Designing a minibinder for a Bacteroidota nucleotidyltransferase

The target is a nucleotidyltransferase from Bacteroidota, or possibly one domain of it.

Target sequence: MKNLIECTKYNCQILNNHKVEYLIIGGTAVAIHGYPRLSTAPDGSLLGKHDLDFWYNPTYENYFKLLKALKDIGFESNFFDEIEPDPSKSFFKYEFEDYKLDFLPNIKGLDKFNKAYSNRLIVNLEGVELSVISYEDLITTKKFSKREKDRIDIEMLKKINQNNNNPQHTI

Starting binder, 67 residues: QKGFLYVIYYDEDSDDEEYRLIGKINRVLRRYKGYTLKQLEKSYKILETMTVEELEELLEKLEKEAQ

The two are predicted to dock like this:
Amino acid sequence: MKNLIECTKYNCQILNNHKVEYLIIGGTAVAIHGYPRLSTAPDGSLLGKHDLDFWYNPTYENYFKLLKALKDIGFESNFFDEIEPDPSKSFFKYEFEDYKLDFLPNIKGLDKFNKAYSNRLIVNLEGVELSVISYEDLITTKKFSKREKDRIDIEMLKKINQNNNNPQHTI
Amino acid sequence: QKGFLYVIYYDEDSDDEEYRLIGKINRVLRRYKGYTLKQLEKSYKILETMTVEELEELLEKLEKEAQ
């Protein structure tokens, strides 16, 4: 579990330094919503390599910031030699020894990045600010999936949200 | 174990005509004019101010020069 925390901190710190607009999605977002201390997550999906999935704002301004961040993250220089900037079409995938990175310009089931971004969950993970897809949007992305893992994630998130979301809600 | 680096372009075009035209212009500038990514970022500041008609005219000119 420490590898997920460290990978998330490393990548998000660099993204933040370059002022990249992004949202953590996928399995990392599930863990963050379900277990505010990631080291305590009882998740069978952690048996393999960690997948860090990001939805990035597909504007040209943000795209160029993302490219600079990817260089600092450790993408090799020859990766950039053939890039023809087109944010609407650019999916970045990179596999490190300990984890995989995906940067996606759009997400099935959700409309515009800016709407999701305005509703984001902001988390401080050991001094690093994380921009995370909202609970509601995360559930929406999982509803478009047929994978059993995603169904299990939805059920876990609903239980946790019921227990945490309105413990003292008197309104 | 080493990291693997690849880019996968989706074939779905932007609904935004300006973005689609700018993407084509970037390809010509990159591929045939040898622009660096820094030069493409700088040129985008000009391209974003252009109308669709102006972008179409620029793309036509660049494509002819690339012949």

The site on the target comprises a helix bearing Tyr60, Phe64 and Lys68, a stretch of short helices and loop from Phe79 to Lys89, and a strand from Ser90 to Glu95. The binder pairs its own strand with that one and brings two helices against the rest. All structures and binding outcomes here come from computation, not measurement. Every swap is in the binder, and each candidate is made from and compared with the working design, the best so far.

1. Problem: How does Tyr19Glu affect the predicted favourability of binding? Solution: It goes down. Tyr19, in the binder's first helix, rests against target Thr59 and Tyr60, and with glutamate the complex cannot be modelled confidently. A smaller, charged side chain probably cannot replace the ring's broad surface. Tyr19 stays.

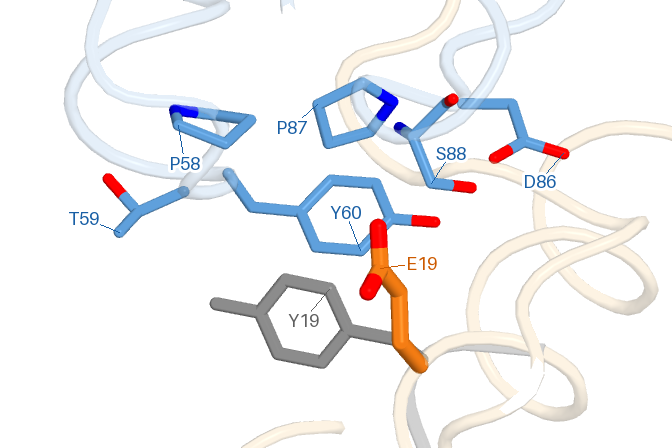
Tyr19Glu overlaid on the earlier pose near target Thr59 and Tyr60, with the old side chain gray, the new one orange and target residues blue. The close-ups each come from a single predicted structure, whose polar contacts are dashed; the text follows the consensus of the predictions, so the two can differ.

2. Problem: Should I expect Leu5Arg to leave binding intact, or change it? Solution: Expect a change for the worse. Leu5, on the binder's strand, nestles among target Phe75, Phe79 and Tyr94. Arginine yields no reliable binding arrangement, plausibly because burying a charge among those rings is costly. Leu5 stays.

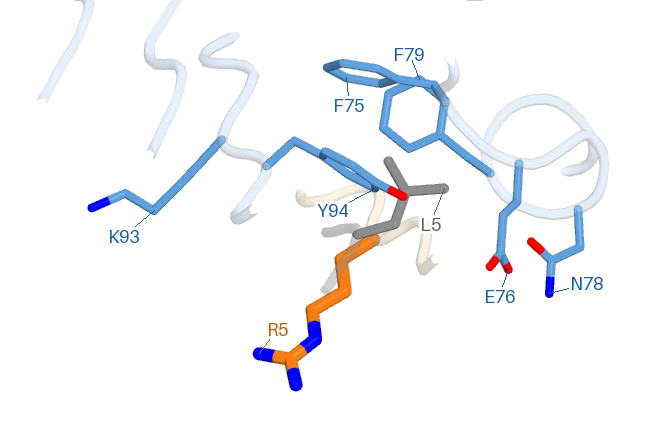
Leu5Arg overlaid on the earlier pose, with target Phe75, Phe79 and Tyr94.

3. Problem: I only have budget for variants predicted to improve binding. Does Ile8Leu qualify? Solution: It doesn't; predicted binding goes down. Binder Ile8 shares a backbone hydrogen bond with target Phe91, and the leucine candidate's placement is uncertain. Leucine has the same backbone groups, so the explanation may be that isoleucine, branched at its beta carbon, better favours a strand. Ile8 stays.

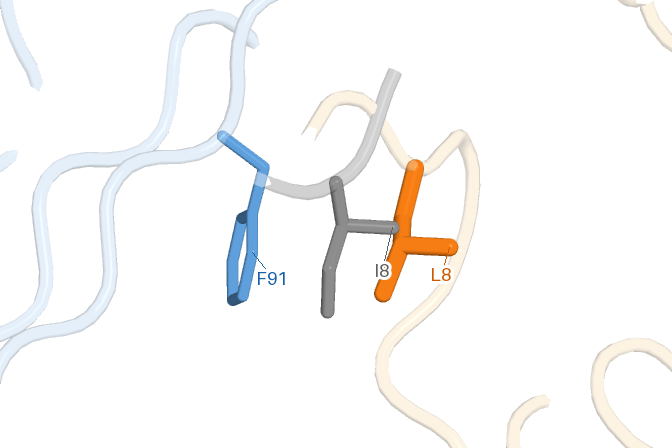
Ile8Leu beside target Phe91.

4. Problem: Where does the candidate with Arg30Met and Tyr44Trp stand in predicted binding? Solution: Behind the working design. Arg30, in the binder's first helix, hydrogen-bonds to the backbone of target Phe80, Asp81 and Ile83. Tyr44, in the second helix, lies against target Tyr60 and Phe64. No dependable model emerges after the swaps. Methionine cannot donate those bonds and tryptophan may be too bulky, but their effects cannot be separated. Neither is kept.

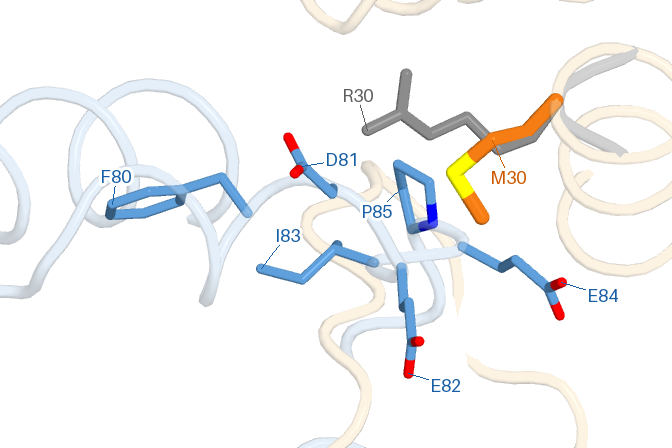
Arg30Met overlaid on the earlier pose, with target Phe80 through Pro85.

5. Problem: Does Gln1Asn make this a weaker binder in the prediction? Solution: Yes, it is predicted to be weaker. Gln1, at the binder's tip, has no lasting contact with the target, yet asparagine leaves the complex without a confident model. The contacts do not explain this. Gln1 stays.

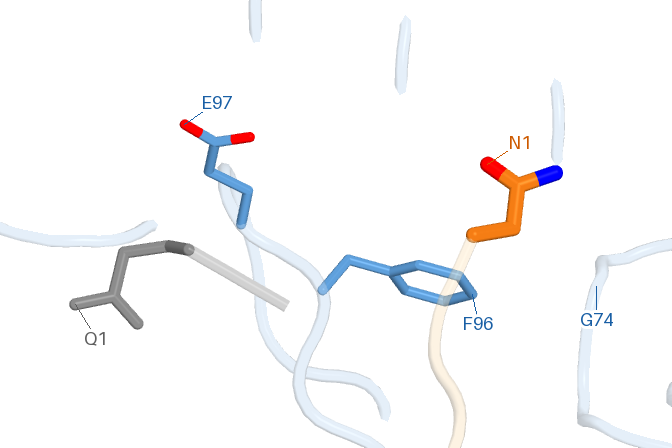
Gln1Asn overlaid on the earlier pose, with target Gly74, Phe96 and Glu97.

6. Problem: Characterise the predicted effect of Gln1Lys on binding. Solution: Neutral: predicted binding is about the same. Neither glutamine nor lysine at this end of the binder touches the target consistently, so the added charge has no evident partner. The working design is unchanged.

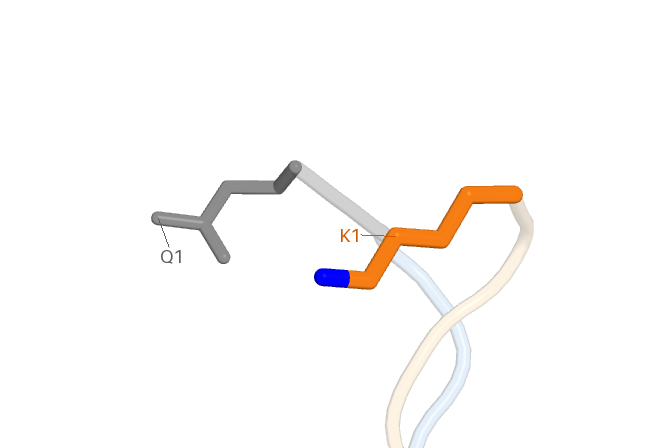
Gln1Lys with the old binder overlaid on the new pose, and no target residue near enough to draw.

7. Problem: How does Ser14Pro affect the computed favourability of binding? Solution: It goes up. Ser14, in the loop after the binder's strand, only grazes target Ser88, whereas proline sits against it and may also stiffen the loop. Binder Leu5 gains contact with target Leu70 and Phe80, and binder Tyr6 hydrogen-bonds to target Glu95. Binder Asn26 loses its bond to the target Pro85 backbone, and binder Arg30 its contact with target Glu84. Pro14 joins the working design.

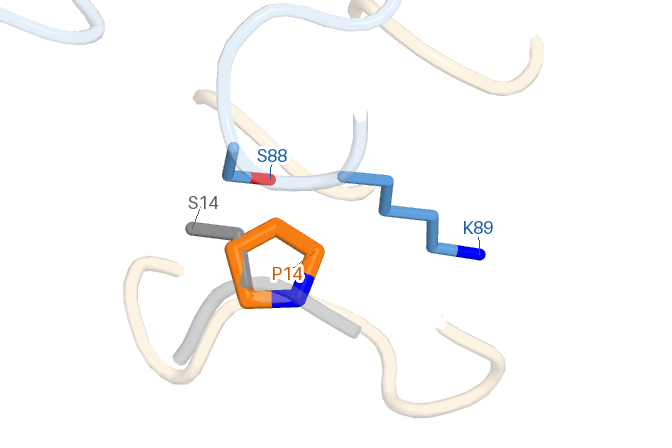
Ser14Pro beside target Ser88 and Lys89.

8. Problem: Should I expect Gly23Ala with Tyr44Phe to leave binding intact, or change it? Solution: Expect a change for the better. In the binder's first helix, Gly23's backbone bond to target Tyr60 gives way to alanine's light touch on target Tyr60 and Asp86. Binder Phe44 still meets target Tyr60 and Phe64, though not Glu61. Binder Tyr19 gains hydrogen bonds to target Asp86 and the Ser88 backbone, while binder Arg27 loses a salt bridge to that aspartate. Alanine may steady the helix, but neither swap is tested alone. Both carry forward.

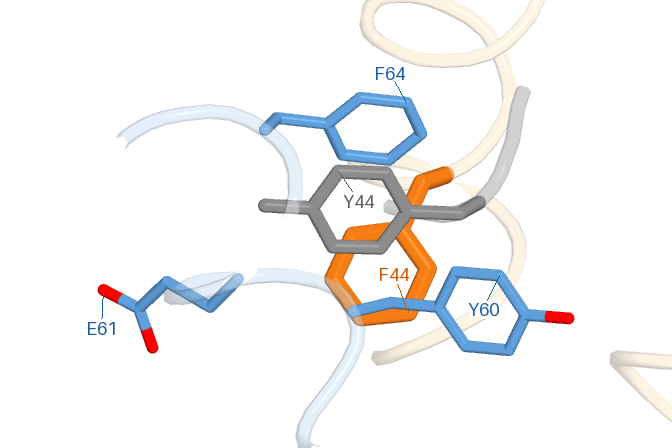
Tyr44Phe with target Tyr60, Glu61 and Phe64.

9. Problem: My budget covers only predicted improvements. Does Ile8Leu with Arg30Asp qualify? Solution: It doesn't; predicted binding falls sharply. Binder Ile8 now lies against target Phe91 and Lys93, and binder Arg30 still bonds to the target backbone at Phe80, Asp81 and Ile83. The candidate has no trustworthy pose. Leucine has already fared poorly alone, and aspartate would bring negative charge to carbonyl oxygens in an acidic stretch, so both may contribute. Neither is kept.

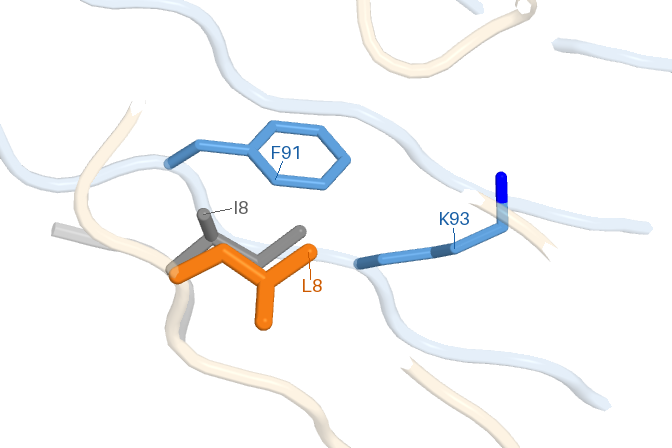
Ile8Leu with target Phe91 and Lys93.

10. Problem: Where does the Leu37Ile candidate stand in modelled binding? Solution: Ahead of the working design. Leu37, in the binder's second helix, touches target Leu67, Phe80 and Ile83. Isoleucine keeps target Ile83 and trades the others for Phe64, while binder Arg31 loses contact with target Glu84. Both side chains are hydrophobic and equal in size, so a better fit of shape is the likely reason. Ile37 carries forward.

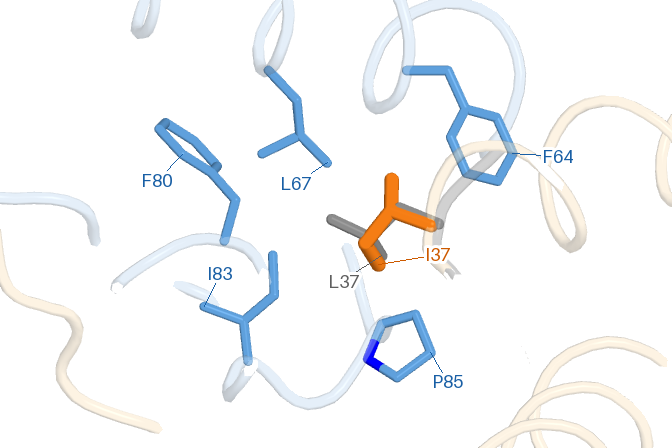
Leu37Ile among target Phe64, Leu67, Phe80, Ile83 and Pro85.

11. Problem: Do Asn26Trp and Leu40Trp together make this a weaker binder in the prediction? Solution: Yes, it is predicted to be much weaker. Asn26, in the binder's first helix, touches target Tyr60, and Leu40, in the second, fits against target Phe64 and Pro85. With the tryptophans, no convincing complex is modelled. Crowding seems likely, though either ring or both could be responsible. Neither is kept.

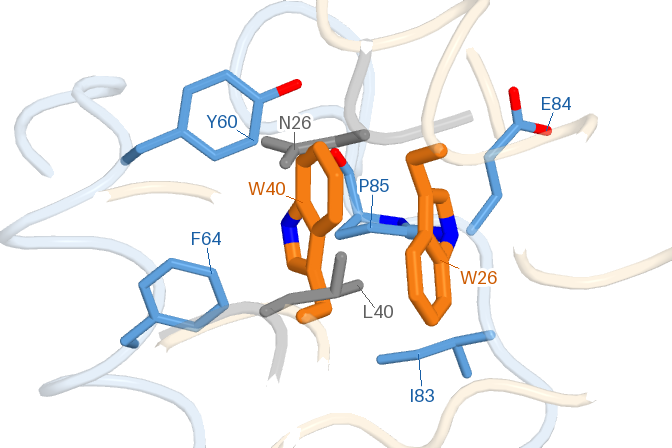
Leu40Trp and Asn26Trp with target Tyr60, Phe64 and Ile83 through Pro85.

12. Problem: Characterise the predicted effect of Ile8Lys on binding. Solution: Unfavourable: predicted binding suffers. Lysine still touches target Phe91, but the backbone hydrogen bond that binder Ile8 makes with it disappears. Like leucine, lysine lacks a beta branch, which supports the idea that this position helps hold the strand in shape. Ile8 stays.

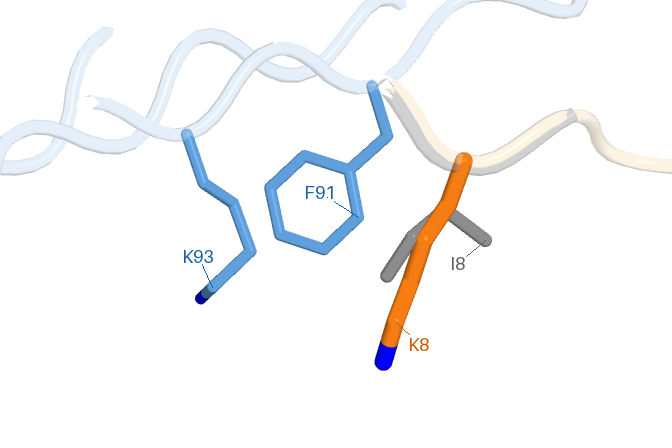
Ile8Lys with target Phe91 and Lys93.

13. Problem: How does Arg30Phe affect the predicted favourability of binding? Solution: It is essentially unaffected. Binder Arg30's hydrogen bonds to the target backbone vanish, but the ring spreads along the target from Asp81 to Pro85. Binder Val7 gains contact with target Ile83 as binder Ile37 loses it. Broad packing appears to compensate for the missing bonds. Arg30 stays.

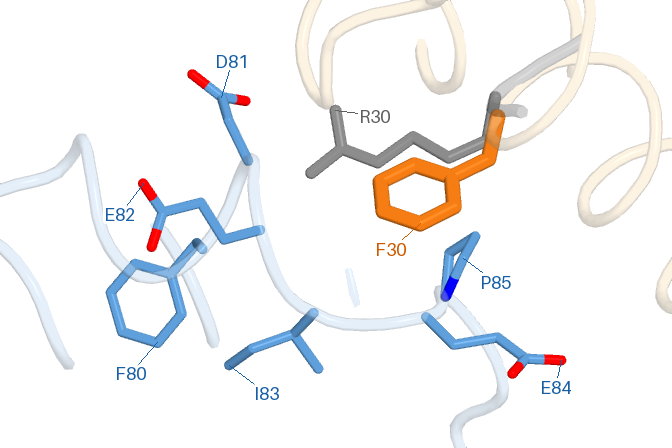
Arg30Phe beside target Phe80 through Pro85.

14. Problem: Should I expect Arg30Lys with Phe44Tyr to leave binding intact, or change it? Solution: Expect a change for the better. Binder Lys30 keeps the bonds to the backbone of target Phe80 and Asp81 and the contact with Pro85, dropping the bond to Ile83. The restored binder Tyr44 meets target Tyr60 and Phe64 but lacks phenylalanine's contact with Glu61. Binder Asn26 gains contact with target Pro85, and binder Glu48 is no longer close to the like-charged target Glu61. Less repulsion may help, but neither swap can be credited alone. Both carry forward.

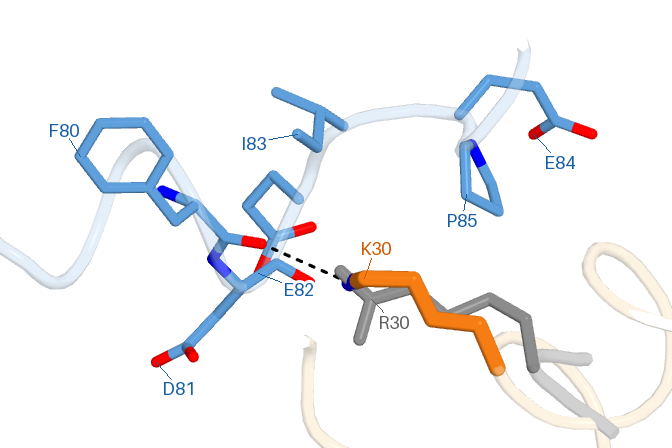
Arg30Lys beside target Phe80 through Pro85.

15. Problem: I can only pay for predicted gains in binding. Does Glu41Asn qualify? Solution: It doesn't; predicted binding drops steeply. Glu41, in the binder's second helix, leans on target Phe64 and forms a salt bridge with target Lys68. Asparagine is shorter and uncharged, and the candidate cannot be placed with confidence. Losing the charge pair probably matters. Glu41 stays.

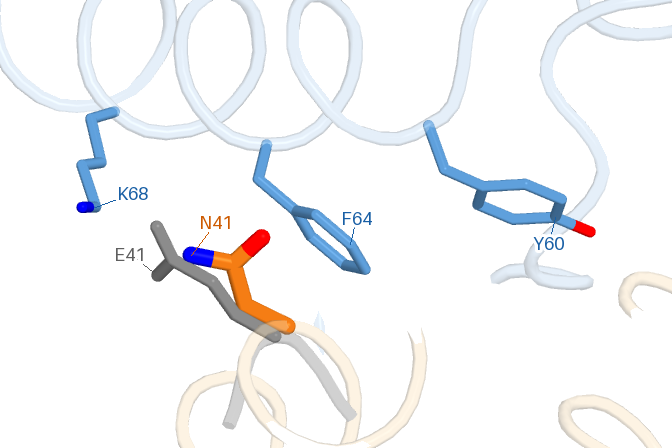
Glu41Asn overlaid on the earlier pose, with target Tyr60, Phe64 and Lys68.

16. Problem: Where does the Lys30Ile candidate stand in predicted binding? Solution: Far behind the working design. Isoleucine retains contact with target Pro85 but loses binder Lys30's bonds to the backbone of target Phe80 and Asp81. Phenylalanine also lacks such bonds, yet covers much more of this stretch; isoleucine seems too short to compensate that way. Lys30 stays.

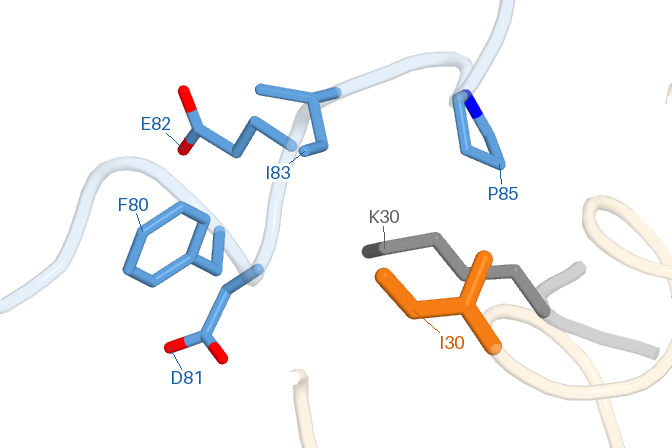
Lys30Ile with target Phe80 through Ile83 and Pro85.

17. Problem: Do Val7Gln and Tyr9Lys together make this a weaker binder in the prediction? Solution: Yes, it is predicted to be far weaker. On the binder's strand, Val7 fits against target Phe79, Ser90 and Phe92, while glutamine leaves the rings and hydrogen-bonds to target Ser90 and the Glu84 backbone. Binder Tyr9 touches target Glu84 and bonds to its backbone, whereas lysine merely brushes target Lys89. Neighbouring binder Tyr6, Ile8 and Tyr10 also lose contacts. The new polar bonds apparently cannot repay the lost packing, though the blame cannot be divided. Neither swap is kept.

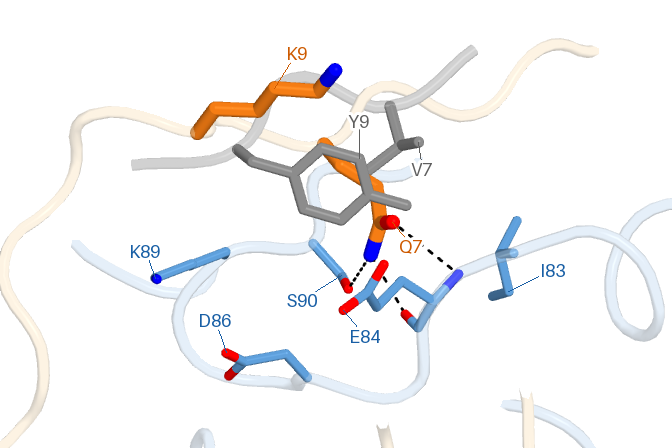
Val7Gln and Tyr9Lys with the old binder overlaid on the new pose, near target Ile83, Glu84, Asp86, Lys89 and Ser90.

18. Problem: Characterise the predicted effect of Glu41Asp on binding. Solution: Unfavourable: predicted binding suffers. Aspartate preserves both the contact with target Phe64 and the salt bridge to target Lys68, and binder Ile37 gains contact with target Phe80, so the contacts do not explain the decline. Aspartate's shorter reach or weaker helix preference might. The loss is smaller than with asparagine, consistent with charge being useful here. Glu41 stays.

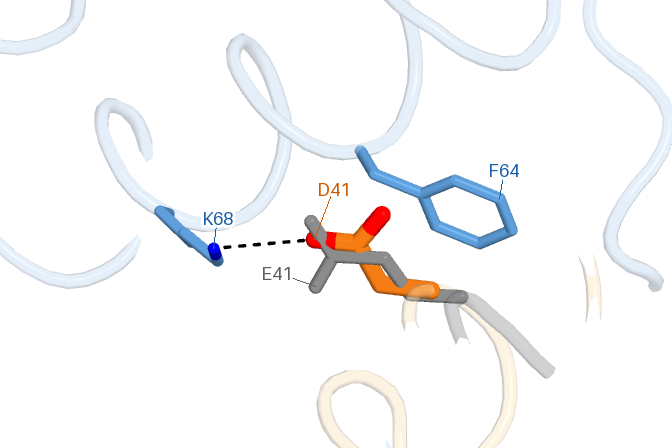
Glu41Asp with target Phe64 and Lys68.

The best design overall is candidate 14, which differs from the start by Ser14Pro, Gly23Ala, Arg30Lys and Leu37Ile, with position 44 back to tyrosine. Its interface is modelled confidently, and it is predicted to bind far better than the starting binder.

Final sequence: QKGFLYVIYYDEDPDDEEYRLIAKINRVLKRYKGYTIKQLEKSYKILETMTVEELEELLEKLEKEAQ

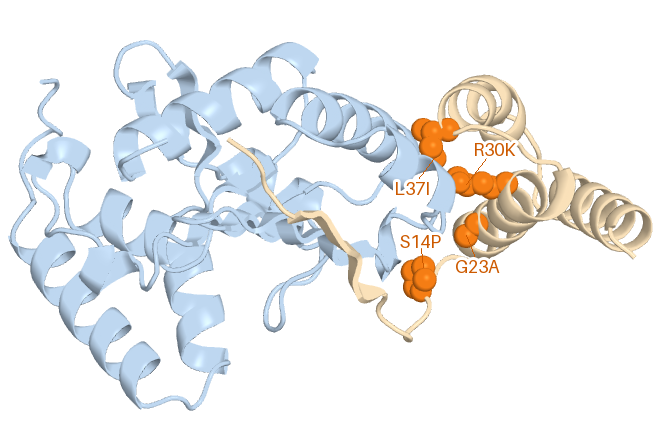
The whole final complex, with the target pale blue, the binder pale orange and side chains that differ from the start as orange spheres.

Against this target, the predictions favour a binder strand that pairs with the target's backbone from Lys89 to Glu95. On the binder, that strand carries hydrophobic Leu5 and Val7 against the target's aromatic rings, beta-branched Ile8 over target Phe91, and Tyr9 at target Glu84. Proline suits binder position 14, beside target Ser88.

In the binder's helices, the predictions favour Tyr19 spanning target Tyr60 and Asp86 to Ser88, and medium-sized hydrophobic Ile37 and Leu40 against target Phe64. Tyrosine and phenylalanine at binder position 44 both appear in improved candidates. Binder position 30 prefers a long, positively charged donor to the target backbone at Phe80 and Asp81, although a broad ring is tolerated. Binder position 41 prefers glutamate, facing target Lys68.

The predictions disfavour arginine at binder position 5, leucine or lysine at 8, glutamate at 19, isoleucine at 30, shorter side chains at 41 and, for no evident reason, asparagine at 1. They also disfavour polar replacements at binder positions 7 and 9 and tryptophans at 26 and 40, though these are tested only in pairs.